The target is the antirestriction protein ArdR from Burkholderiales.

Target sequence: MSLIDEARRWRQQWGYVGRGGVIVVFEGKAQGWVNELRNPERWQPGCVAFDEQGRSWTTIAGNERDGALMWLPNDPIKGE

Starting antibody Fv, with heavy (HC) and light (LC) chains each numbered sequentially: VH: QVQLQQPGAELVQPGTSVRLSCKASGYRFFHHFLHWVKQRPGQGLEWIGEIRRRFGKTNYNEKFKTKATLTVDKSSSTAYMQLSSLTSEDSAVYYCTRFNHDFGLIQYWGQGTLVTVSA VL: DIQMTQSPASLSASVGETVTITCRASGNIHNQLAWYQQKQGKSPQLLVYNQFMPQDGVPSRFSGSESGTQYSLKINSLQPEDFGSYYCQHYYDDTFTFGSGTKLELK

The two are predicted to dock like this:
């Protein structure tokens, strides 16, 4: 199952379809919903967030101890 | 294993200040904000504020902005909360807790420090 | 600031009963709400986060539900270890507010 399919399944399962925000996925598993991207330092590097339109962002830089430094927009080449 | 170590009790006099400590261990998991929570005897939980370990950035409940000061010492993995101008209203258990509400996977609580402000 | 109104303040029940504890938010918190259990003399423990997500090891008899800005924790078939205090907490928009608590006592 692709990461975006995991995020979409999780939205359906927990009632987040049509509520906006993003689903954060880490190591192939949905972790939760947040209303908007912020506070990259609350997430370790390697998390991927998906919105309802299929856009995604990855937490990069930093480390496991201090959290990530930014949410980097991913290329929409194959995810659109 | 992540642990948050707090002293069990502090007995203090009115009008003074006290500095409470919260020492984190389990290095791989100490990367989120540390939160402080107050609980008076027989009462509910009150959020005091949070501090980010890396930059010392704080976010306070407005009710506590003049009462509490949060700091962190990265070299010892210890967070501190100073309570100023102590009164009997400050007698409570104070917890430190580590959790990421945006990422919700792992949460740890200290055992709490009982602060008693004696007359 | 979004306030949490928790009810009831106390509740007496017997083992095997089903109980519901309610928190109402004064504004939209987008299901960014947690439920905590606190046993006498112990630190609080997380039961449910993001309204519906159980913490690892939490029995399936604990479940969250929502209707608008009203959030409920339901405990099916109470067990002896379930008695204690329960708190909701929202964490929307980097503010963190606890409800006033519900003491669940053995009848």
């Amino acid at each position: 199952m692709s990461l975006i399919d995991e995020a979409r399944r999780w939205r359906q399962q927990w009632g987040y379809v049509g509520r906006g925000g993003v689903i954060v996925v880490f190591e192939g598993k949905a972790q939760g919903w947040v209303n908007e991207l912020r506070n990259p330092e609350r997430w370790q590097p390697g998390c991927v967030a998906f919105d309802e339109q299929g856009r995604s962002w990855t937490t990069i830089a930093g480390n496991e101890r201090d959290g990530a430094l930014m949410w980097l927009p991913n290329d929409p080449i194959k995810g659109e | 294993q992540v642990q948050l170590q707090q002293p069990g009790a502090e007995l203090v006099q009115p009008g003074t200040s006290v500095r409470l400590s919260c020492k984190a261990s389990g290095y791989r998991f100490f990367h989120h904000f540390l939160h402080w929570v107050k609980q008076r005897p027989g009462q509910g939980l009150e959020w005091i504020g949070e501090i980010r370990r890396r930059f010392g950035k704080t976010n306070y409940n407005e009710k506590f902005k003049t009462k509490a000061t949060l700091t962190v010492d990265k070299s010892s993995s210890t967070a501190y909360m100073q309570l100023s101008s102590l009164t009997s209203e400050d007698s409570a258990v104070y917890y430190c807790t580590r959790f990421n509400h945006d990422f919700g996977l792992i949460q740890y609580w200290g055992q709490g420090t009982l602060v008693t402000v004696s007359a | 600031d979004i306030q949490m109104t928790q009810s009831p303040a106390s509740l007496s029940a017997s083992v095997g009963e089903t109980v519901t504890i309610t928190c109402r938010a004064s504004g939209n918190i987008h299901n960014q709400l947690a439920w905590y259990q606190q046993k006498q003399g112990k630190s609080p423990q997380l039961l449910v986060y993001n309204q519906f997500m159980p913490q690892d090891g939490v029995p399936s008899r604990f479940s969250g539900s929502e209707s608008g800005t009203q959030y409920s924790l339901k405990i099916n078939s109470l067990q002896p270890e379930d008695f204690g205090s329960y708190y909701c907490q929202h964490y929307y928009d980097d503010t963190f507010t606890f409800g006033s608590g519900t003491k669940l006592e053995l009848k």

All structures and outcomes here came from structure prediction, and none was tested experimentally.

The first variant, HC Arg28Gln/Arg53Gly/Leu105Phe, left predicted affinity about where it was. It removed a positive charge from each of CDR-H1 and CDR-H2 and put an aromatic ring in CDR-H3. Neither design could be placed reliably on the target, so the starting Fv remained the reference.

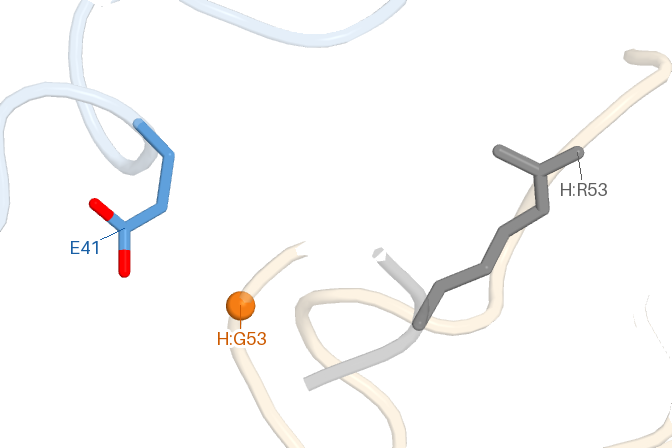
HC Arg53Gly near target Glu41, with the old binder overlaid on the new pose; close-ups show old side chains in gray, new ones in orange and target residues in blue. The close-ups each come from a single predicted structure, whose polar contacts are dashed; the discussion ignores those that don't recur across predictions.

HC Phe30Leu, in CDR-H1, was predicted to bind about as well as the reference. Trading the ring for a smaller aliphatic group left the binding mode unresolved, and the change was dropped.

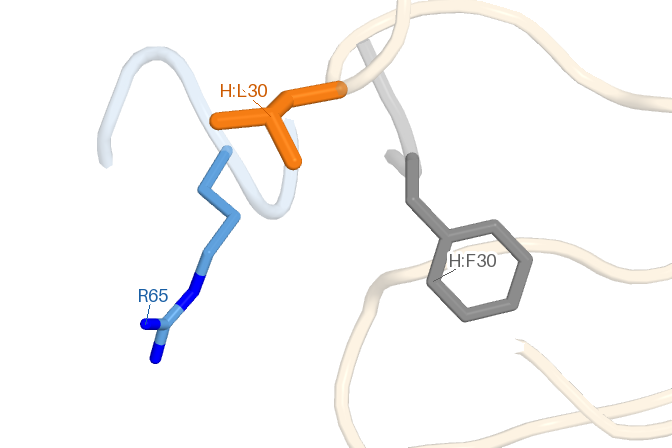
HC Phe30Leu beside target Arg65.

With HC Arg54Ser, in CDR-H2, the modelled interaction was essentially unchanged. A short polar side chain replaced a long cationic one, but there was still no dependable pose in which to judge either. Arginine stayed.

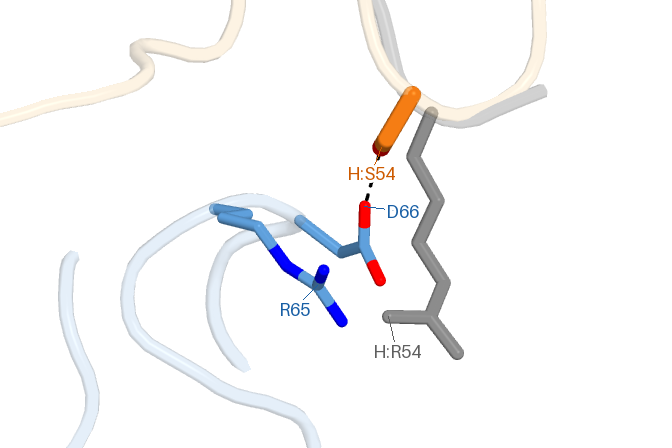
HC Arg54Ser near target Arg65 and Asp66, with the old binder overlaid on the new pose.

LC Tyr92Phe, in CDR-L3, performed on a par with the reference in silico. Removing the hydroxyl did not settle the antibody's position, so this change was also left behind.

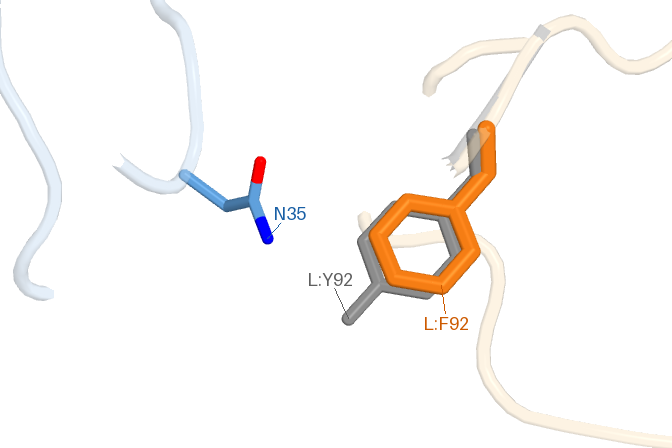
LC Tyr92Phe beside target Asn35.

HC Gly104Tyr, in CDR-H3, increased predicted affinity greatly and became the reference. The complex now had a defined pose, although the tyrosine only grazed target Arg42, too little contact to explain the gain. Replacing a flexible glycine with a bulky residue may have restricted the loop to a shape that fitted the target.

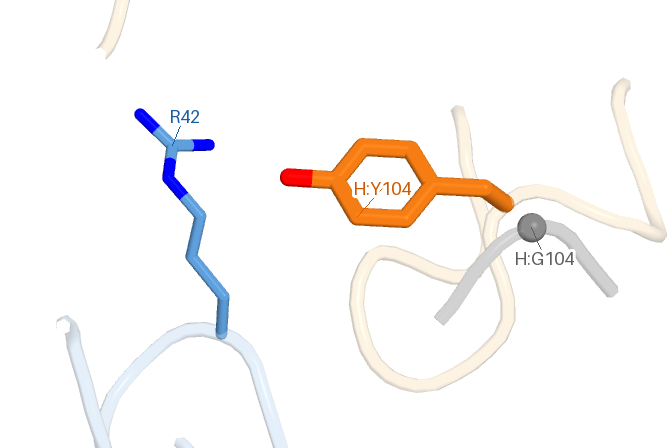
HC Gly104Tyr beside target Arg42.

HC Tyr27Phe/Tyr104Gln with LC His30Leu was predicted to bind far worse. HC Tyr27, in CDR-H1, had made no consistent target contact, HC Tyr104 had brushed target Arg42, and LC His30, in CDR-L1, had rested against target Trp33 and Asn35. The variant had no reliable pose. Losing the recently gained tyrosine ring was a plausible cause, but the three changes could not be separated.

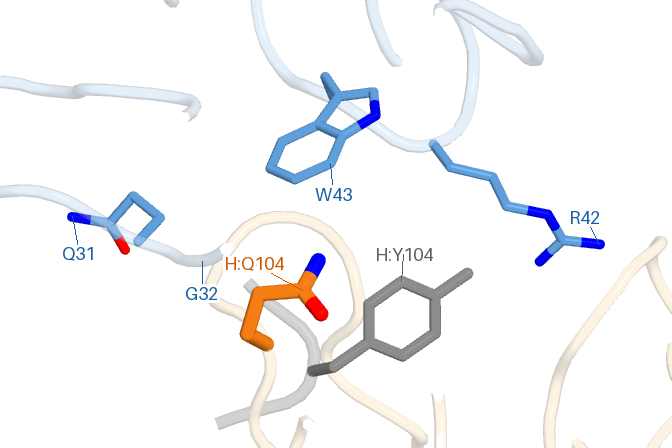
HC Tyr104Gln overlaid on the earlier pose, with target Gln31, Gly32, Arg42 and Trp43.

HC Arg54Tyr was predicted to destabilize the complex severely. This CDR-H2 arginine had lain against target Asp66 and formed a salt bridge with it, whereas the tyrosine variant could not be placed with confidence. A neutral ring cannot pair with a carboxylate in that way, which suggested that positive charge mattered near this target loop.

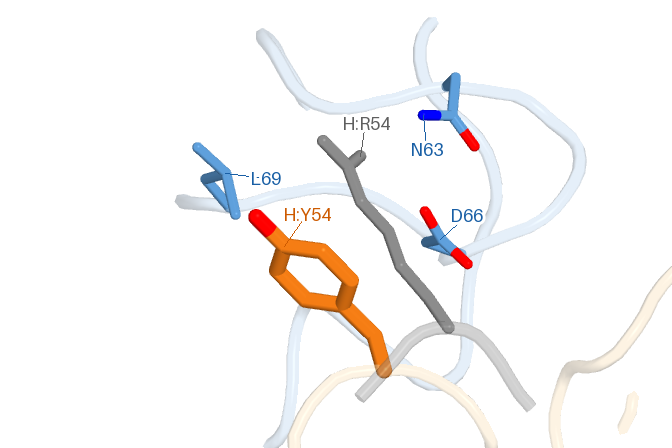
HC Arg54Tyr with target Asn63, Asp66 and Leu69.

For HC His101Leu, in CDR-H3, predicted affinity decreased. Histidine had packed against target Arg42, while leucine kept no lasting contact with the target. A flat, polar imidazole probably suited that surface better than a branched hydrocarbon, and histidine was retained.

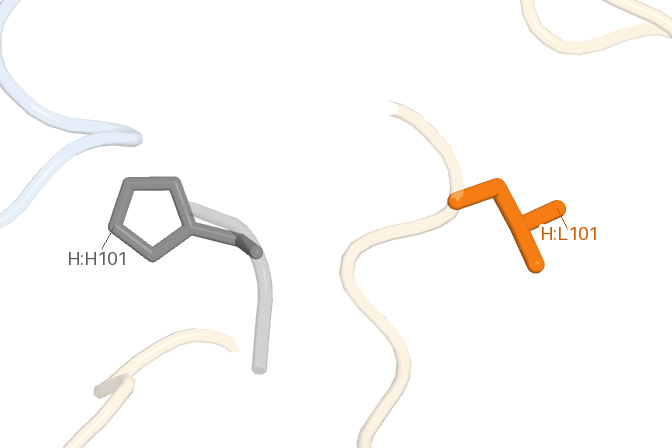
HC His101Leu, with the old binder overlaid on the new pose and no target residue close enough to draw.

HC Asp102Asn/Phe103Pro with LC Phe52Ile outperformed the reference in silico and took its place. In CDR-H3, HC Asp102 had made a backbone-to-backbone hydrogen bond with target Arg42 and touched target Trp43 and Gln44. The neutral asparagine instead lay against target Gln31, on a strand, and hydrogen-bonded to its backbone. Position 103 moved the opposite way, from phenylalanine on target Phe26 and Gln31 to proline on target Arg42 and Trp43. In CDR-L2, LC Phe52 had contacted target Tyr16, while the isoleucine sat on the helical target Trp14.

Other residues adjusted too. HC His101 left target Arg42 for target Phe26, HC Tyr104 gained a hydrogen bond to target Asn39, and HC Arg53 formed a salt bridge with target Asp66. Proline may have stiffened a better-fitting loop, but the credit belonged to the three changes together.

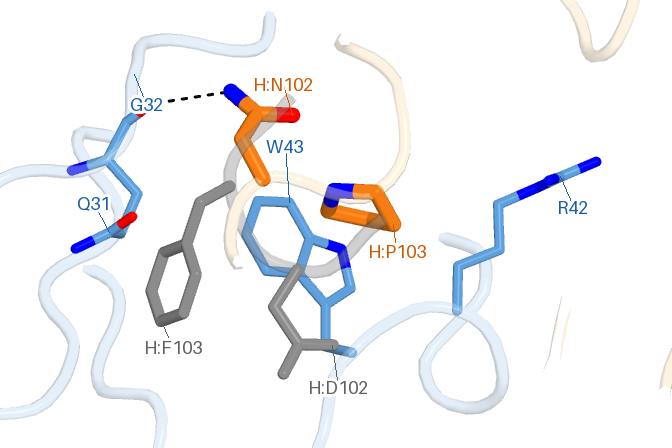
HC Asp102Asn/Phe103Pro with target Gln31, Gly32, Arg42 and Trp43, the old binder overlaid on the new pose.

On this new reference, HC Arg54Tyr made the modelled interaction weaker. The arginine had packed on target Asp66, while tyrosine leaned on target Arg65 instead. HC Phe55 picked up contact with target Asp66, and LC Ile52 with target Tyr16. However, the salt bridge from HC Arg53 to target Asp66 disappeared, as did a hydrogen bond from LC Gln32 to target Asn35. The extra packing apparently did not make up for those polar interactions.

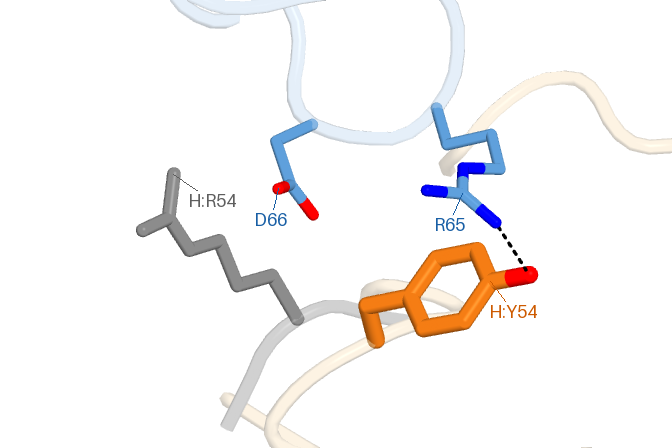
HC Arg54Tyr with target Arg65 and Asp66.

HC Phe30Thr/Arg54Tyr with LC Met53Pro underperformed in silico. HC position 30 stayed marginal, with phenylalanine skimming target Glu64 and Arg65, and threonine skimming target Gln44 and Glu64. In CDR-L2, methionine had covered target Trp10 and Trp14, but the shorter proline reached only Trp14, while LC Ile52 took up contact with Trp10.

HC Tyr54 again sat on target Arg65, and the same salt bridge and hydrogen bond were lost. Relief of a like-charge approach between HC Arg53 and target Arg65 did not rescue the variant. Since HC Arg54Tyr had been unfavorable alone, it could have accounted for the decline.

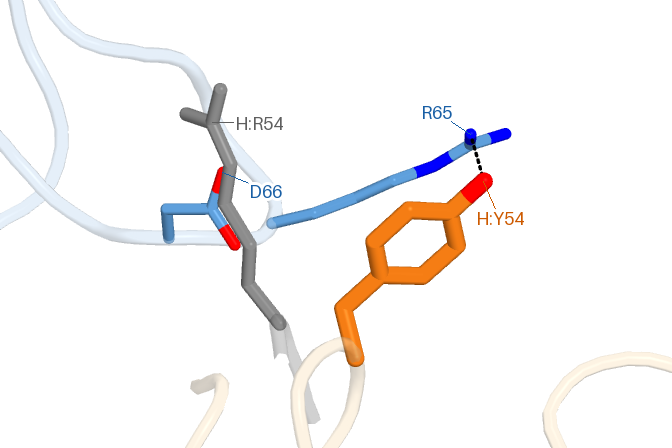
HC Arg54Tyr near target Arg65 and Asp66, with the old binder overlaid on the new pose.

Applied to the current reference, HC His101Leu lowered predicted affinity sharply. Histidine had packed on the ring of target Phe26, whereas leucine only grazed target Gln31 and Trp43. LC Gln32 lost its hydrogen bond to target Asn35, and LC Asn50 lost both its packing on target Trp33 and its hydrogen bond to that residue's backbone. New hydrogen bonds, from HC His32 to the target Arg65 backbone and from LC Tyr92 to target Asn35, did not compensate. In both backgrounds, histidine seemed to seat CDR-H3 in a way leucine could not.

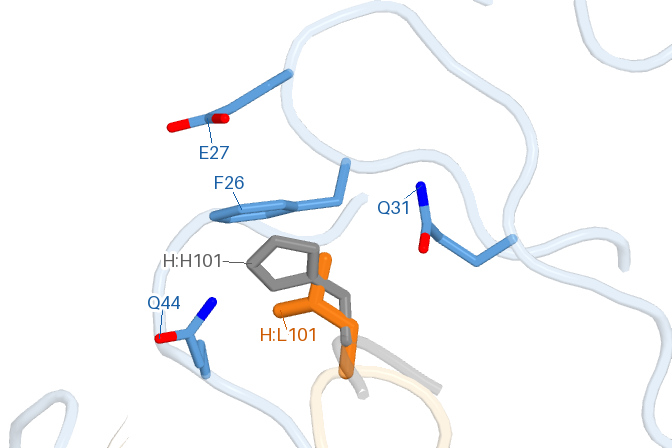
HC His101Leu with target Phe26, Glu27, Gln31 and Gln44.

The modelled interaction became much weaker with HC Phe30Leu and LC Gln32Tyr/Asp56Asn. HC Phe30 had been peripheral, but LC Gln32, in CDR-L1, had hydrogen-bonded to target Asn35, and LC Asp56, at the end of CDR-L2, had paired with target Lys29. No trustworthy pose remained. Replacing an amide with a bulky ring and neutralizing a salt-bridge partner could each have contributed.

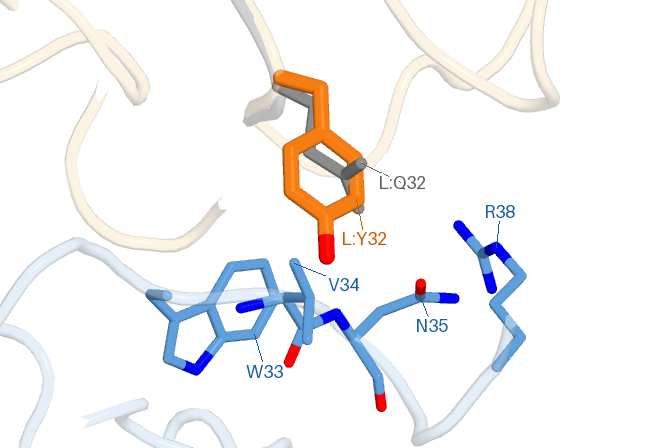
LC Gln32Tyr overlaid on the earlier pose, with target Trp33, Val34, Asn35 and Arg38.

HC Pro103Gly/Tyr104His with LC His30Asp fell far below the reference in silico. The proline had packed on target Arg42 and Trp43, the tyrosine had packed on target Arg42 and hydrogen-bonded to target Asn39, and LC His30 had touched target Asn35. The variant's position was uncertain. Glycine likely loosened CDR-H3, and histidine lacks tyrosine's reach, though the new LC charge may also have played a part.

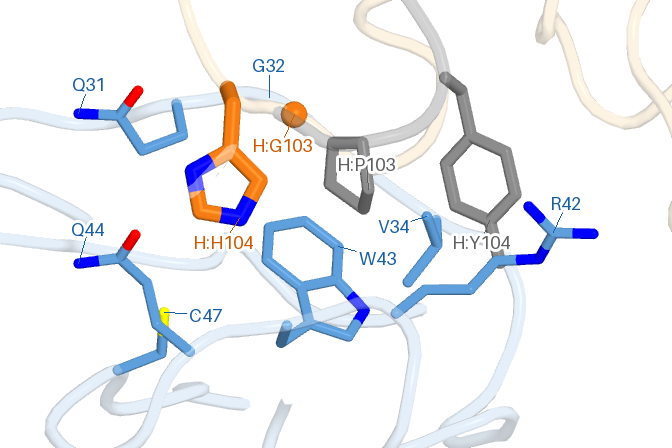
HC Pro103Gly/Tyr104His overlaid on the earlier pose, with target residues including Val34, Arg42 and Trp43.

LC His30Tyr made no appreciable difference to predicted affinity. Tyrosine preserved the histidine's contact with target Asn35 and extended to target Trp33. This CDR-L1 position evidently had room for a larger ring, but the added contact brought no clear benefit and histidine stayed.

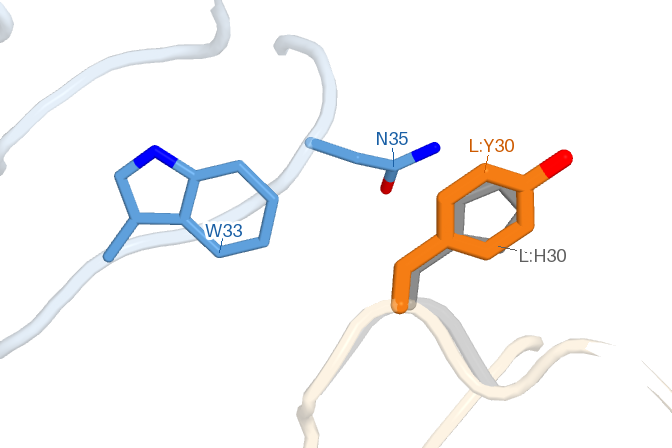
LC His30Tyr with target Trp33 and Asn35.

HC Glu50Lys with LC Gln32Tyr/Asp94Tyr was predicted to bind much more poorly. HC Glu50, in CDR-H2, and LC Asp94, in CDR-L3, had both formed salt bridges with target Arg42. LC Asp94 had also hydrogen-bonded to target Asn39, and LC Gln32 to target Asn35. The variant lacked a credible pose. Removing both acids and introducing a lysine probably made the pocket hostile to the target's arginine, although LC Gln32Tyr remained a possible contributor.

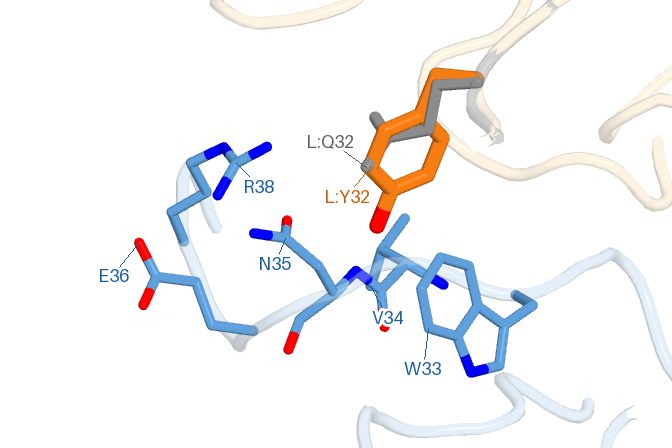
LC Gln32Tyr overlaid on the earlier pose, with target residues including Trp33, Asn35 and Arg38.

HC Arg54Ile with LC Tyr49His/Ile52Thr was predicted to destabilize the complex. HC Ile54 still packed on target Asp66, but offered no complementary charge. The framework residue LC Tyr49 had lightly touched target Ala30, Gln31 and Gly32, and histidine brushed only the latter two. LC Thr52 exchanged isoleucine's packing on target Trp14 for a hydrogen bond to its backbone. Lost charge or lost hydrophobic cover could explain the result, but neither was isolated.

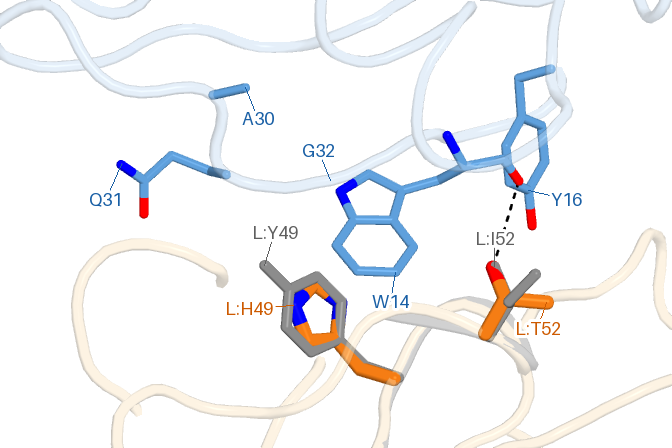
LC Tyr49His/Ile52Thr with target Trp14, Tyr16, Ala30, Gln31 and Gly32.

The best design overall therefore carried HC Asp102Asn/Phe103Pro/Gly104Tyr and LC Phe52Ile. It was predicted to bind far better than the starting Fv, with moderate confidence in its interface.

Final sequence: VH: QVQLQQPGAELVQPGTSVRLSCKASGYRFFHHFLHWVKQRPGQGLEWIGEIRRRFGKTNYNEKFKTKATLTVDKSSSTAYMQLSSLTSEDSAVYYCTRFNHNPYLIQYWGQGTLVTVSA VL: DIQMTQSPASLSASVGETVTITCRASGNIHNQLAWYQQKQGKSPQLLVYNQIMPQDGVPSRFSGSESGTQYSLKINSLQPEDFGSYYCQHYYDDTFTFGSGTKLELK

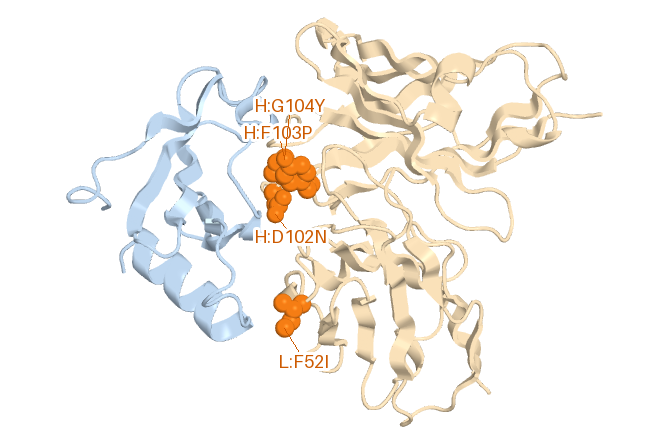
The whole final complex, with the target in pale blue, the binder in pale orange and side chains that differ from the start as orange spheres.

The predictions favored a binder built around target Arg42, with acids at HC 50 and LC 94 to pair with it and HC Pro103 and Tyr104 packed against it. Tyrosine at HC 104 and histidine at HC 101, the latter on target Phe26, had the clearest support from single changes. Near target Asp66, the predictions favored arginines at HC 53 and 54, with the evidence strongest for 54.

Along the target's Gln31 to Asn35 stretch, the preferred design used amides for hydrogen bonding: HC Asn102, LC Asn50 and LC Gln32. Nonpolar LC Ile52, Met53 and Pro54 covered the Trp10 and Trp14 patch, while LC Asp56 and Glu66 paired with target Lys29 and Arg19, respectively. These contacts were tested only in combination or not at all. LC 30 accepted either histidine or tyrosine.

The predictions argued against leucine at HC 101, tyrosine at HC 54 and a return to glycine at HC 104. Less directly, they also disfavored a looser CDR-H3, a bulky ring at LC 32 and removal of the acids facing target Arg42.